The target is a portion of DNA polymerase III subunit tau, a component of the bacterial DNA replication machinery. Its binding site combines aromatic residues on helices with acidic side chains and neighbouring loops.

Target sequence: MPWRSVRGHDRVVESLRSAVRSGRLPHALLFVGPEGVGKKTFALTLAQALLCEERPESDLEPCGACAGCVQVEAGTHPDLIVAGRPEDKQELPIKVIRDLCDEFGLKPARGLRKVAVVDDVDSMNDEAANAFLKTLEEPPPGAVLILIGTAAEQQLETVVSRCQVVRFDPLAPDELATLLLEKGVASDMAEALNLASLADGSVGRAVGLADPDLGRYRRDLIDGLCGDRGFDPAEQVKRLDAFAKQAGKEASAQRRRVRLMVWEMARLFRGVLWQTAGLEPPSPDPDDRRAIARLAERLEPEDVFILADRAMEADFHLQRNLYMALVLESLFHDLAKVINPRSRG

Starting design, a 93-residue minibinder: SEEEKQAERKKLFRTGGKAALNMSKFHPYNKKANKISYEILALIKEALSTDSKKEQKKLAKKILKKAEELAKVIPHDKDVEQLKNMAKKVMSL

In silico complex, binder last:
Amino acid sequence: MPWRSVRGHDRVVESLRSAVRSGRLPHALLFVGPEGVGKKTFALTLAQALLCEERPESDLEPCGACAGCVQVEAGTHPDLIVAGRPEDKQELPIKVIRDLCDEFGLKPARGLRKVAVVDDVDSMNDEAANAFLKTLEEPPPGAVLILIGTAAEQQLETVVSRCQVVRFDPLAPDELATLLLEKGVASDMAEALNLASLADGSVGRAVGLADPDLGRYRRDLIDGLCGDRGFDPAEQVKRLDAFAKQAGKEASAQRRRVRLMVWEMARLFRGVLWQTAGLEPPSPDPDDRRAIARLAERLEPEDVFILADRAMEADFHLQRNLYMALVLESLFHDLAKVINPRSRG
Amino acid sequence: SEEEKQAERKKLFRTGGKAALNMSKFHPYNKKANKISYEILALIKEALSTDSKKEQKKLAKKILKKAEELAKVIPHDKDVEQLKNMAKKVMSL
């Protein structure tokens, strides 16, 4: 059943169910939270529940079998509009938003609701975001607009103020592990728990990390950064580039591999910050704990923040399709300046 | 007893540290928010390294001020509100 496929957000479901039962479901929702925690799947399940022909809307429980539910799952429901940033674009185009708003304003074809889901609203420029304002101020009767992003502060205040902000937290490790088993991403609970410990509450990251070549390379990368004599930044760029190319010829697949490893470096550095603050790092992996301890002995907390911030800056550049070789060369150079022992001379 | 209150204050500071570290998960590219979160972590480290009730309460007051700044940068954030509430609890113990 559809809600079971979005485990870990039961409080959000209960809140929305209560709103529907009381007639207070907002016309606009802004879903925020980290990439890969299930926001889009949740939005589509909500749409399915609102468009279900068999179960009462007040249950907020799609039947999964009626024509409406099947059409939502297939992406063909006439009263469901789904839009997002095209894979090859850096921004969500304003034409996509304008076309969506025009269609959203038409009467529903089958029932009382029209539902629009707009993914990756972080990638809207101000002009595209402003295109929503008339729709938000004068919503069609019974219509529901769901905007999906990572953070409310990435949106115009005028858009945010007209939405109910709904926060999606990272999944708890046990919930994530259970979901990975159910999805067949992990073959047993031990694998599922290991993936969950590395994925930081993100289903999407766990799916990416299920590649066993990634696990082996990840260990080599972390060990390489923590060497007593430092690391050669040019050599690390070569290794990561070669690892990315093993994903095949598709630039997007190579870029996803690189982003996963950059994110793993950021996670390592956040673990070091955790330890330098006197807190126990959350990782259960003994090798990761040893790497964290080693770096914490060598680095001041401000230096570790610089490392974490620098890794996230590189991830942003990769997400925005900047030239990967230059991003990596700059990143490892800057990491080496902080991590490598300084010589006198 | 004061020993129990001391343990509770340190527990609260550790909980705040976890919330501050998690900001990069929700706001990975918000440089201003992450800088304020780092400043909060530095205050928490200082608070965990002292047994002085007076110093811990002084540091909690500084943390509250930083959390109020953070709330202006990332409105609608539950972890920021939790940081504020934890700082207030430390000051009341």

All structures and effects on binding here are computed predictions, not measurements. Each round alters the parent sequence, the best design so far. Substitutions always refer to the binder.

## Round 1: Y38W+D77I

Binder Y38, on helix 2, rests against target F305, and loop residue D77 forms a salt bridge with target R167. What follows from a larger ring at one and a hydrophobic side chain at the other?

Result: The variant ranks lower and cannot be placed reliably on the target. Isoleucine cannot form the salt bridge and tryptophan may fit poorly, but their effects are not separable.

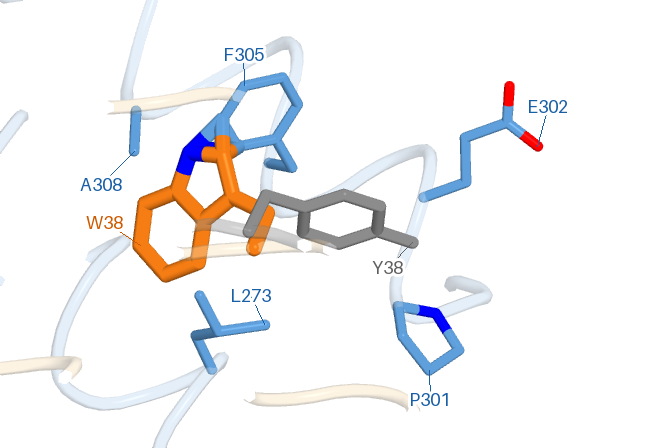
Y38W near target L273, P301, E302 and F305, with the old side chain gray, the new one orange and target residues blue. Each close-up shows one of several predicted models, with close polar atoms joined by dashes; the text goes by what most predictions agree on, which may be fewer bonds.

## Round 2: N30Q

Binder loop residue N30 hydrogen-bonds to target E153. How does the same amide fare on a longer side chain?

Result: N30Q is predicted to weaken binding, and the binder's position becomes uncertain. The extra methylene may carry the amide past its partner.

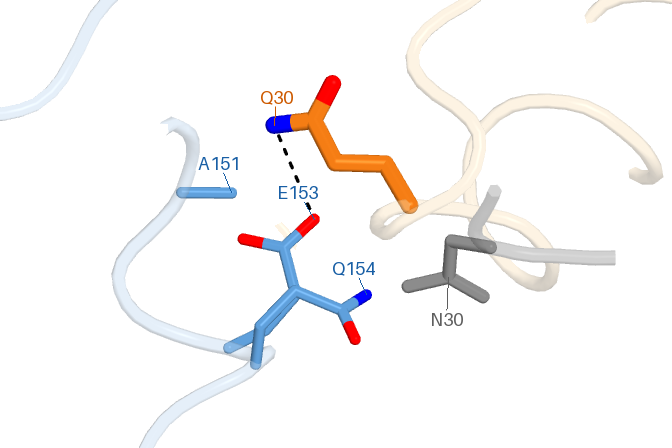
N30Q beside target A151, E153 and Q154.

## Round 3: L41W+V73H

Binder L41, on helix 2, has no consistent target contact, and V73, on helix 3, only grazes target E153. What do aromatic rings do here?

Result: The pair ranks worse, with no dependable binding mode. Either ring might crowd the interface or disturb the binder's helices.

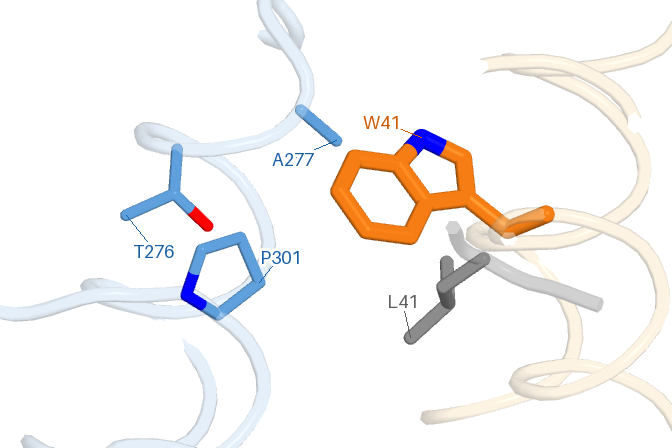
L41W near target T276, A277 and P301.

## Round 4: F26Y

Binder F26, on helix 1, lies against target P34, R167, D169 and P170. What difference does a hydroxyl make?

Result: The modelled interface improves, and F26Y enters the parent sequence. Y26 keeps those neighbours and adds a hydrogen bond to D169, although binder K25 loses its packing against target D200. Tyrosine probably suits a patch offering both proline rings and a carboxylate.

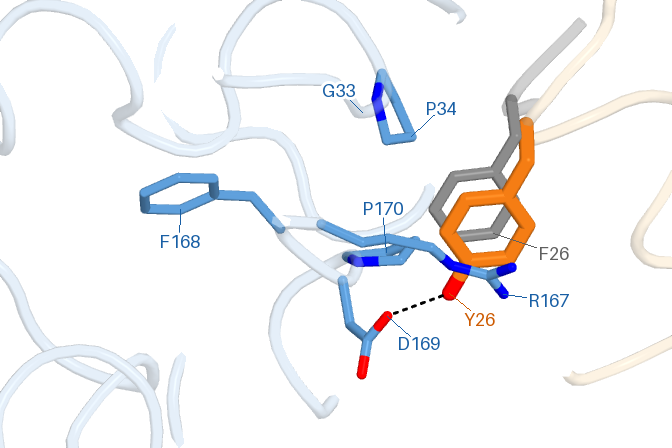
F26Y among target P34, R167, D169 and P170.

## Round 5: K31Y

Binder K31, on helix 2, makes only light contact with target D309 in this parent. How does tyrosine compare?

Result: K31Y is predicted to be strongly deleterious, and no trustworthy complex emerges. With target D309 and E313 nearby, a flexible positive side chain plausibly fits better than a bulky neutral ring.

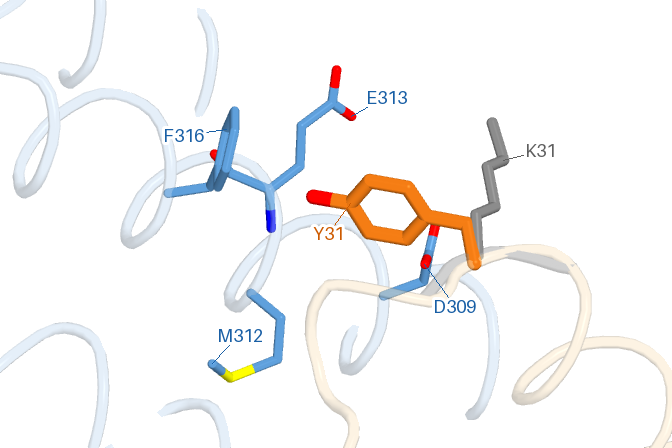
K31Y, overlaid on the parent's pose, near target D309, M312, E313 and F316.

## Round 6: K18E+Y29K

Binder K18, on helix 1, leans on target W274. Loop residue Y29 nestles against target M312 and F316 and hydrogen-bonds to D315. What happens when one charge is reversed and another replaces the ring?

Result: This variant ranks far lower, with no settled placement. Lysine probably cannot replace the ring's broad packing, and glutamate may suit the face of W274 poorly. Either could be responsible.

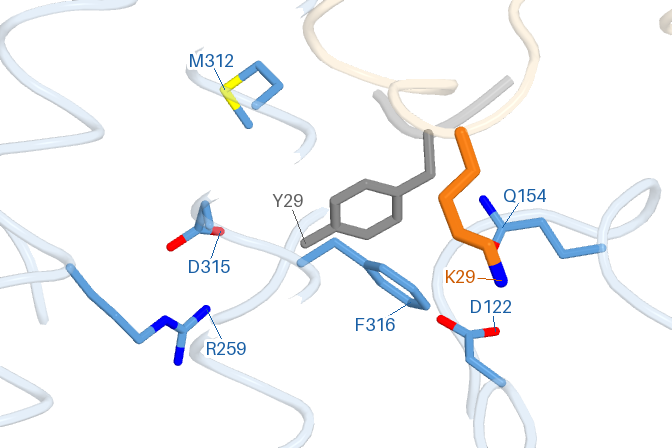
Y29K near target M312, D315 and F316.

## Round 7: Y26K+Y38M

Binder Y26 occupies the patch around target D169. Y38 now contacts target P301, E302 and F305, hydrogen-bonding to both the side chain and backbone of E302. How do flexible side chains perform in their place?

Result: The pair is predicted to weaken binding greatly, leaving the binding mode unresolved. Losing both rings and their hydroxyls is the likely cause, though each one's share is unknown.

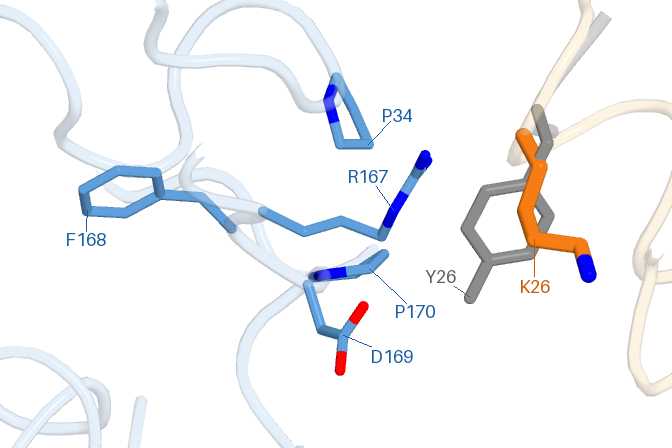
Y26K among target P34, R167, D169 and P170.

## Round 8: L21M+S49N

Binder L21, on helix 1, sits against target W274, while S49, on helix 2, has no lasting target contact. What comes of these conservative substitutions?

Result: The design ranks higher, and both are carried forward. M21 still meets W274, and N49 remains without a steady partner. Flexible methionine may fit the indole better, but the contacts neither explain the gain nor assign it to one substitution.

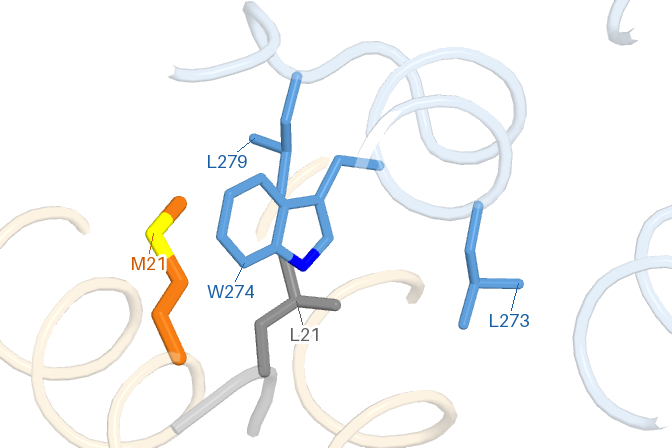
L21M near target L273, W274 and L279.

## Round 9: H76D

Binder H76 lies in a loop and has no persistent target contact. Does a negative charge there matter?

Result: H76D is predicted to be deleterious. D76 finds no regular partner either, so contacts offer no explanation. Repulsion from nearby target E157 is one possibility.

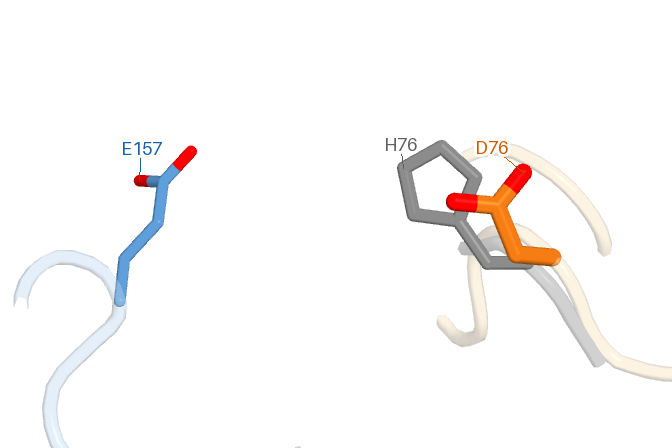
H76D near target E157.

## Round 10: K25R+K45L

Binder K25, on helix 1, just brushes target P34 and P170, and K45, on helix 2, touches target A277. What do arginine and leucine bring?

Result: The modelled interface deteriorates. R25 reaches target R270 and forms a salt bridge with D200, while L45 stays against A277. Binder Y26 gains contact with D200, and P28 with target M312. However, Y26 leaves R167 and loses its hydrogen bond to D169, as does binder H27 with E153. These trades do not clearly explain the decline, but they show that a new salt bridge guarantees little.

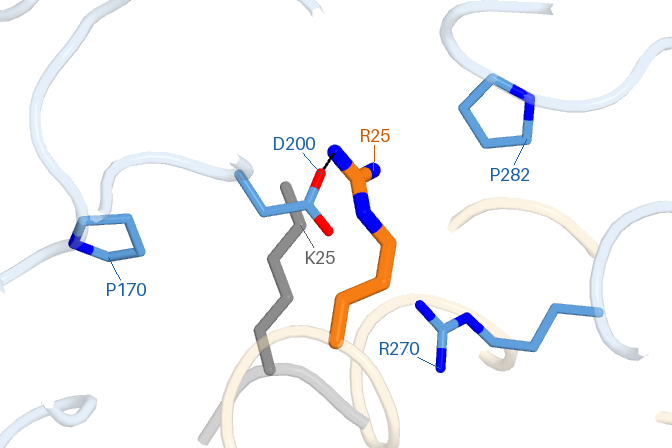
K25R near target P170, D200 and R270.

## Round 11: Y26F

Binder Y26 still lies against target P34, R167 and P170 and hydrogen-bonds to D169. What does removing its hydroxyl do in the current parent?

Result: The reversion ranks worse. F26 keeps the packing but lacks the hydrogen bond, which agrees with round 4 and suggests that the hydroxyl helps in this arrangement.

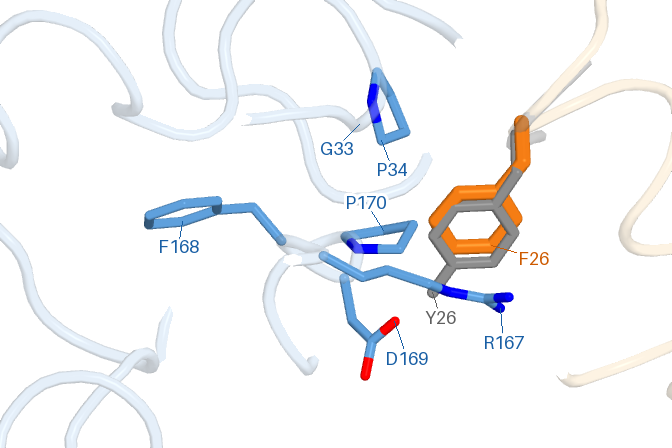
Y26F among target P34, R167, D169 and P170.

## Round 12: I74L

Binder loop residue I74 rests against target E153. Does it matter where the side chain branches?

Result: I74L is predicted to weaken binding. L74 still touches E153, but binder H27 loses its packing against that residue. Isoleucine's shape may help support the neighbouring loop.

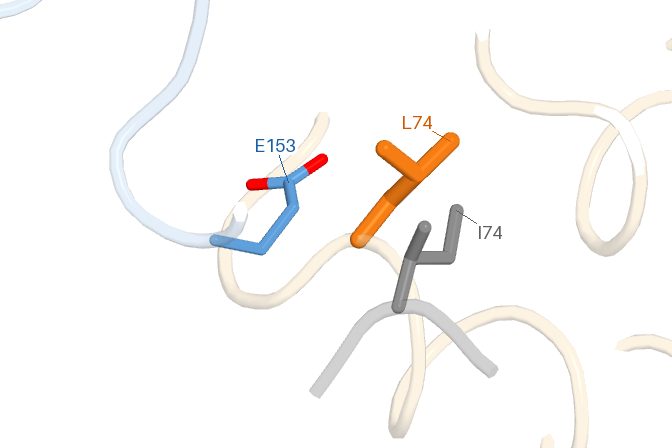
I74L beside target E153.

## Round 13: K25I+K31R

Binder K25 skims target P34 and P170, while K31 now forms a salt bridge with target D309. What if one loses its charge and the other keeps it as arginine?

Result: The combination is predicted to be neutral, and the parent sequence stays. I25 settles against P170, and R31 preserves the salt bridge. This fits a preference for positive charge at 31, although opposing effects could be cancelling.

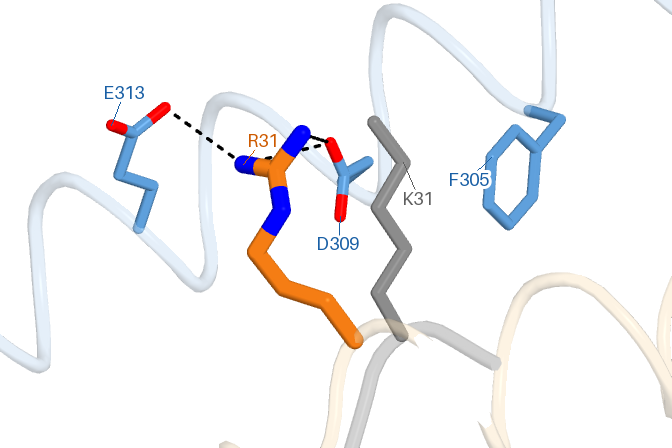
K31R near target F305, D309 and E313.

## Round 14: S24L

Binder S24, on helix 1, lies against target R270. What happens when this small polar residue becomes larger and hydrophobic?

Result: S24L is predicted to strengthen binding greatly and is kept. L24 makes only glancing contact with target R270, L273 and F305. Meanwhile, binder K25 now lies against D200 and R270, and Y26 shifts from R167 to D200. The Y26–D169 and H27–E153 hydrogen bonds disappear, as in round 10, so losing them need not be decisive. Leucine may reseat helix 1 against a partly hydrophobic surface, since its own light contacts hardly explain so large a gain.

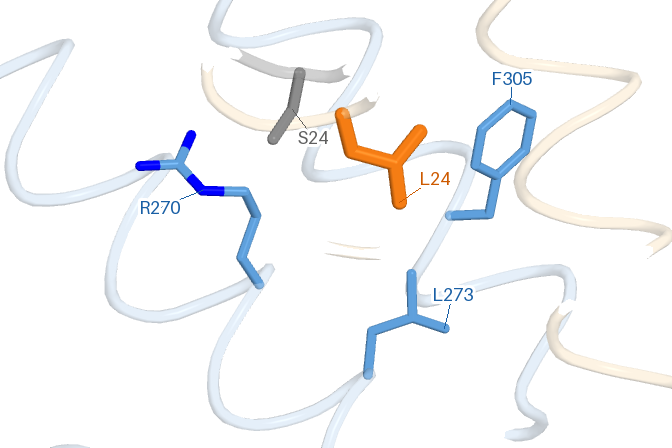
S24L near target R270, L273 and F305.

## What the target wants

The best design carries L21M+S24L+F26Y+S49N. It ranks far higher than the start, and its interface is predicted with confidence.

Final sequence: SEEEKQAERKKLFRTGGKAAMNMLKYHPYNKKANKISYEILALIKEALNTDSKKEQKKLAKKILKKAEELAKVIPHDKDVEQLKNMAKKVMSL

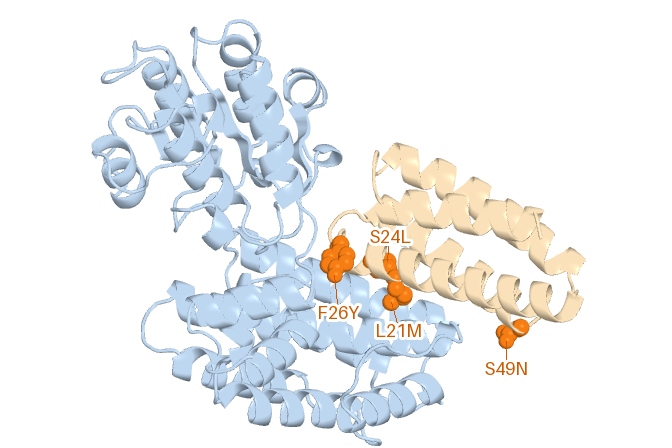
The final complex, with the target pale blue, the binder pale orange and side chains that differ from the start as orange spheres.

The predictions favor hydrophobic side chains facing the target helix that bears R270, L273 and W274. Binder L24 has the clearest support, while M21 contacts all of these residues but was introduced alongside S49N.

They also favor tyrosines: Y26 against target P34 and P170, Y29 against M312 and F316 with a hydrogen bond to D315, and Y38 against L273, P301 and F305 with one to the E302 backbone. Only position 26 was tested alone, and its hydrogen bond to D169 is absent from the final model.

The acidic parts of the site appear to want positive charge at binder position 31, facing D309 and E313, and the short amide of N30 and the branching of I74 near E153. Binder K25 pairs with target D200, though its charge may be dispensable.

The predictions argue against a longer amide at 30, tyrosine at 31, leucine at 74 and aspartate at 76. On evidence from paired substitutions only, they also discourage replacing Y29 or Y38, removing the charge at 77, reversing it at 18, and adding rings at 41 and 73.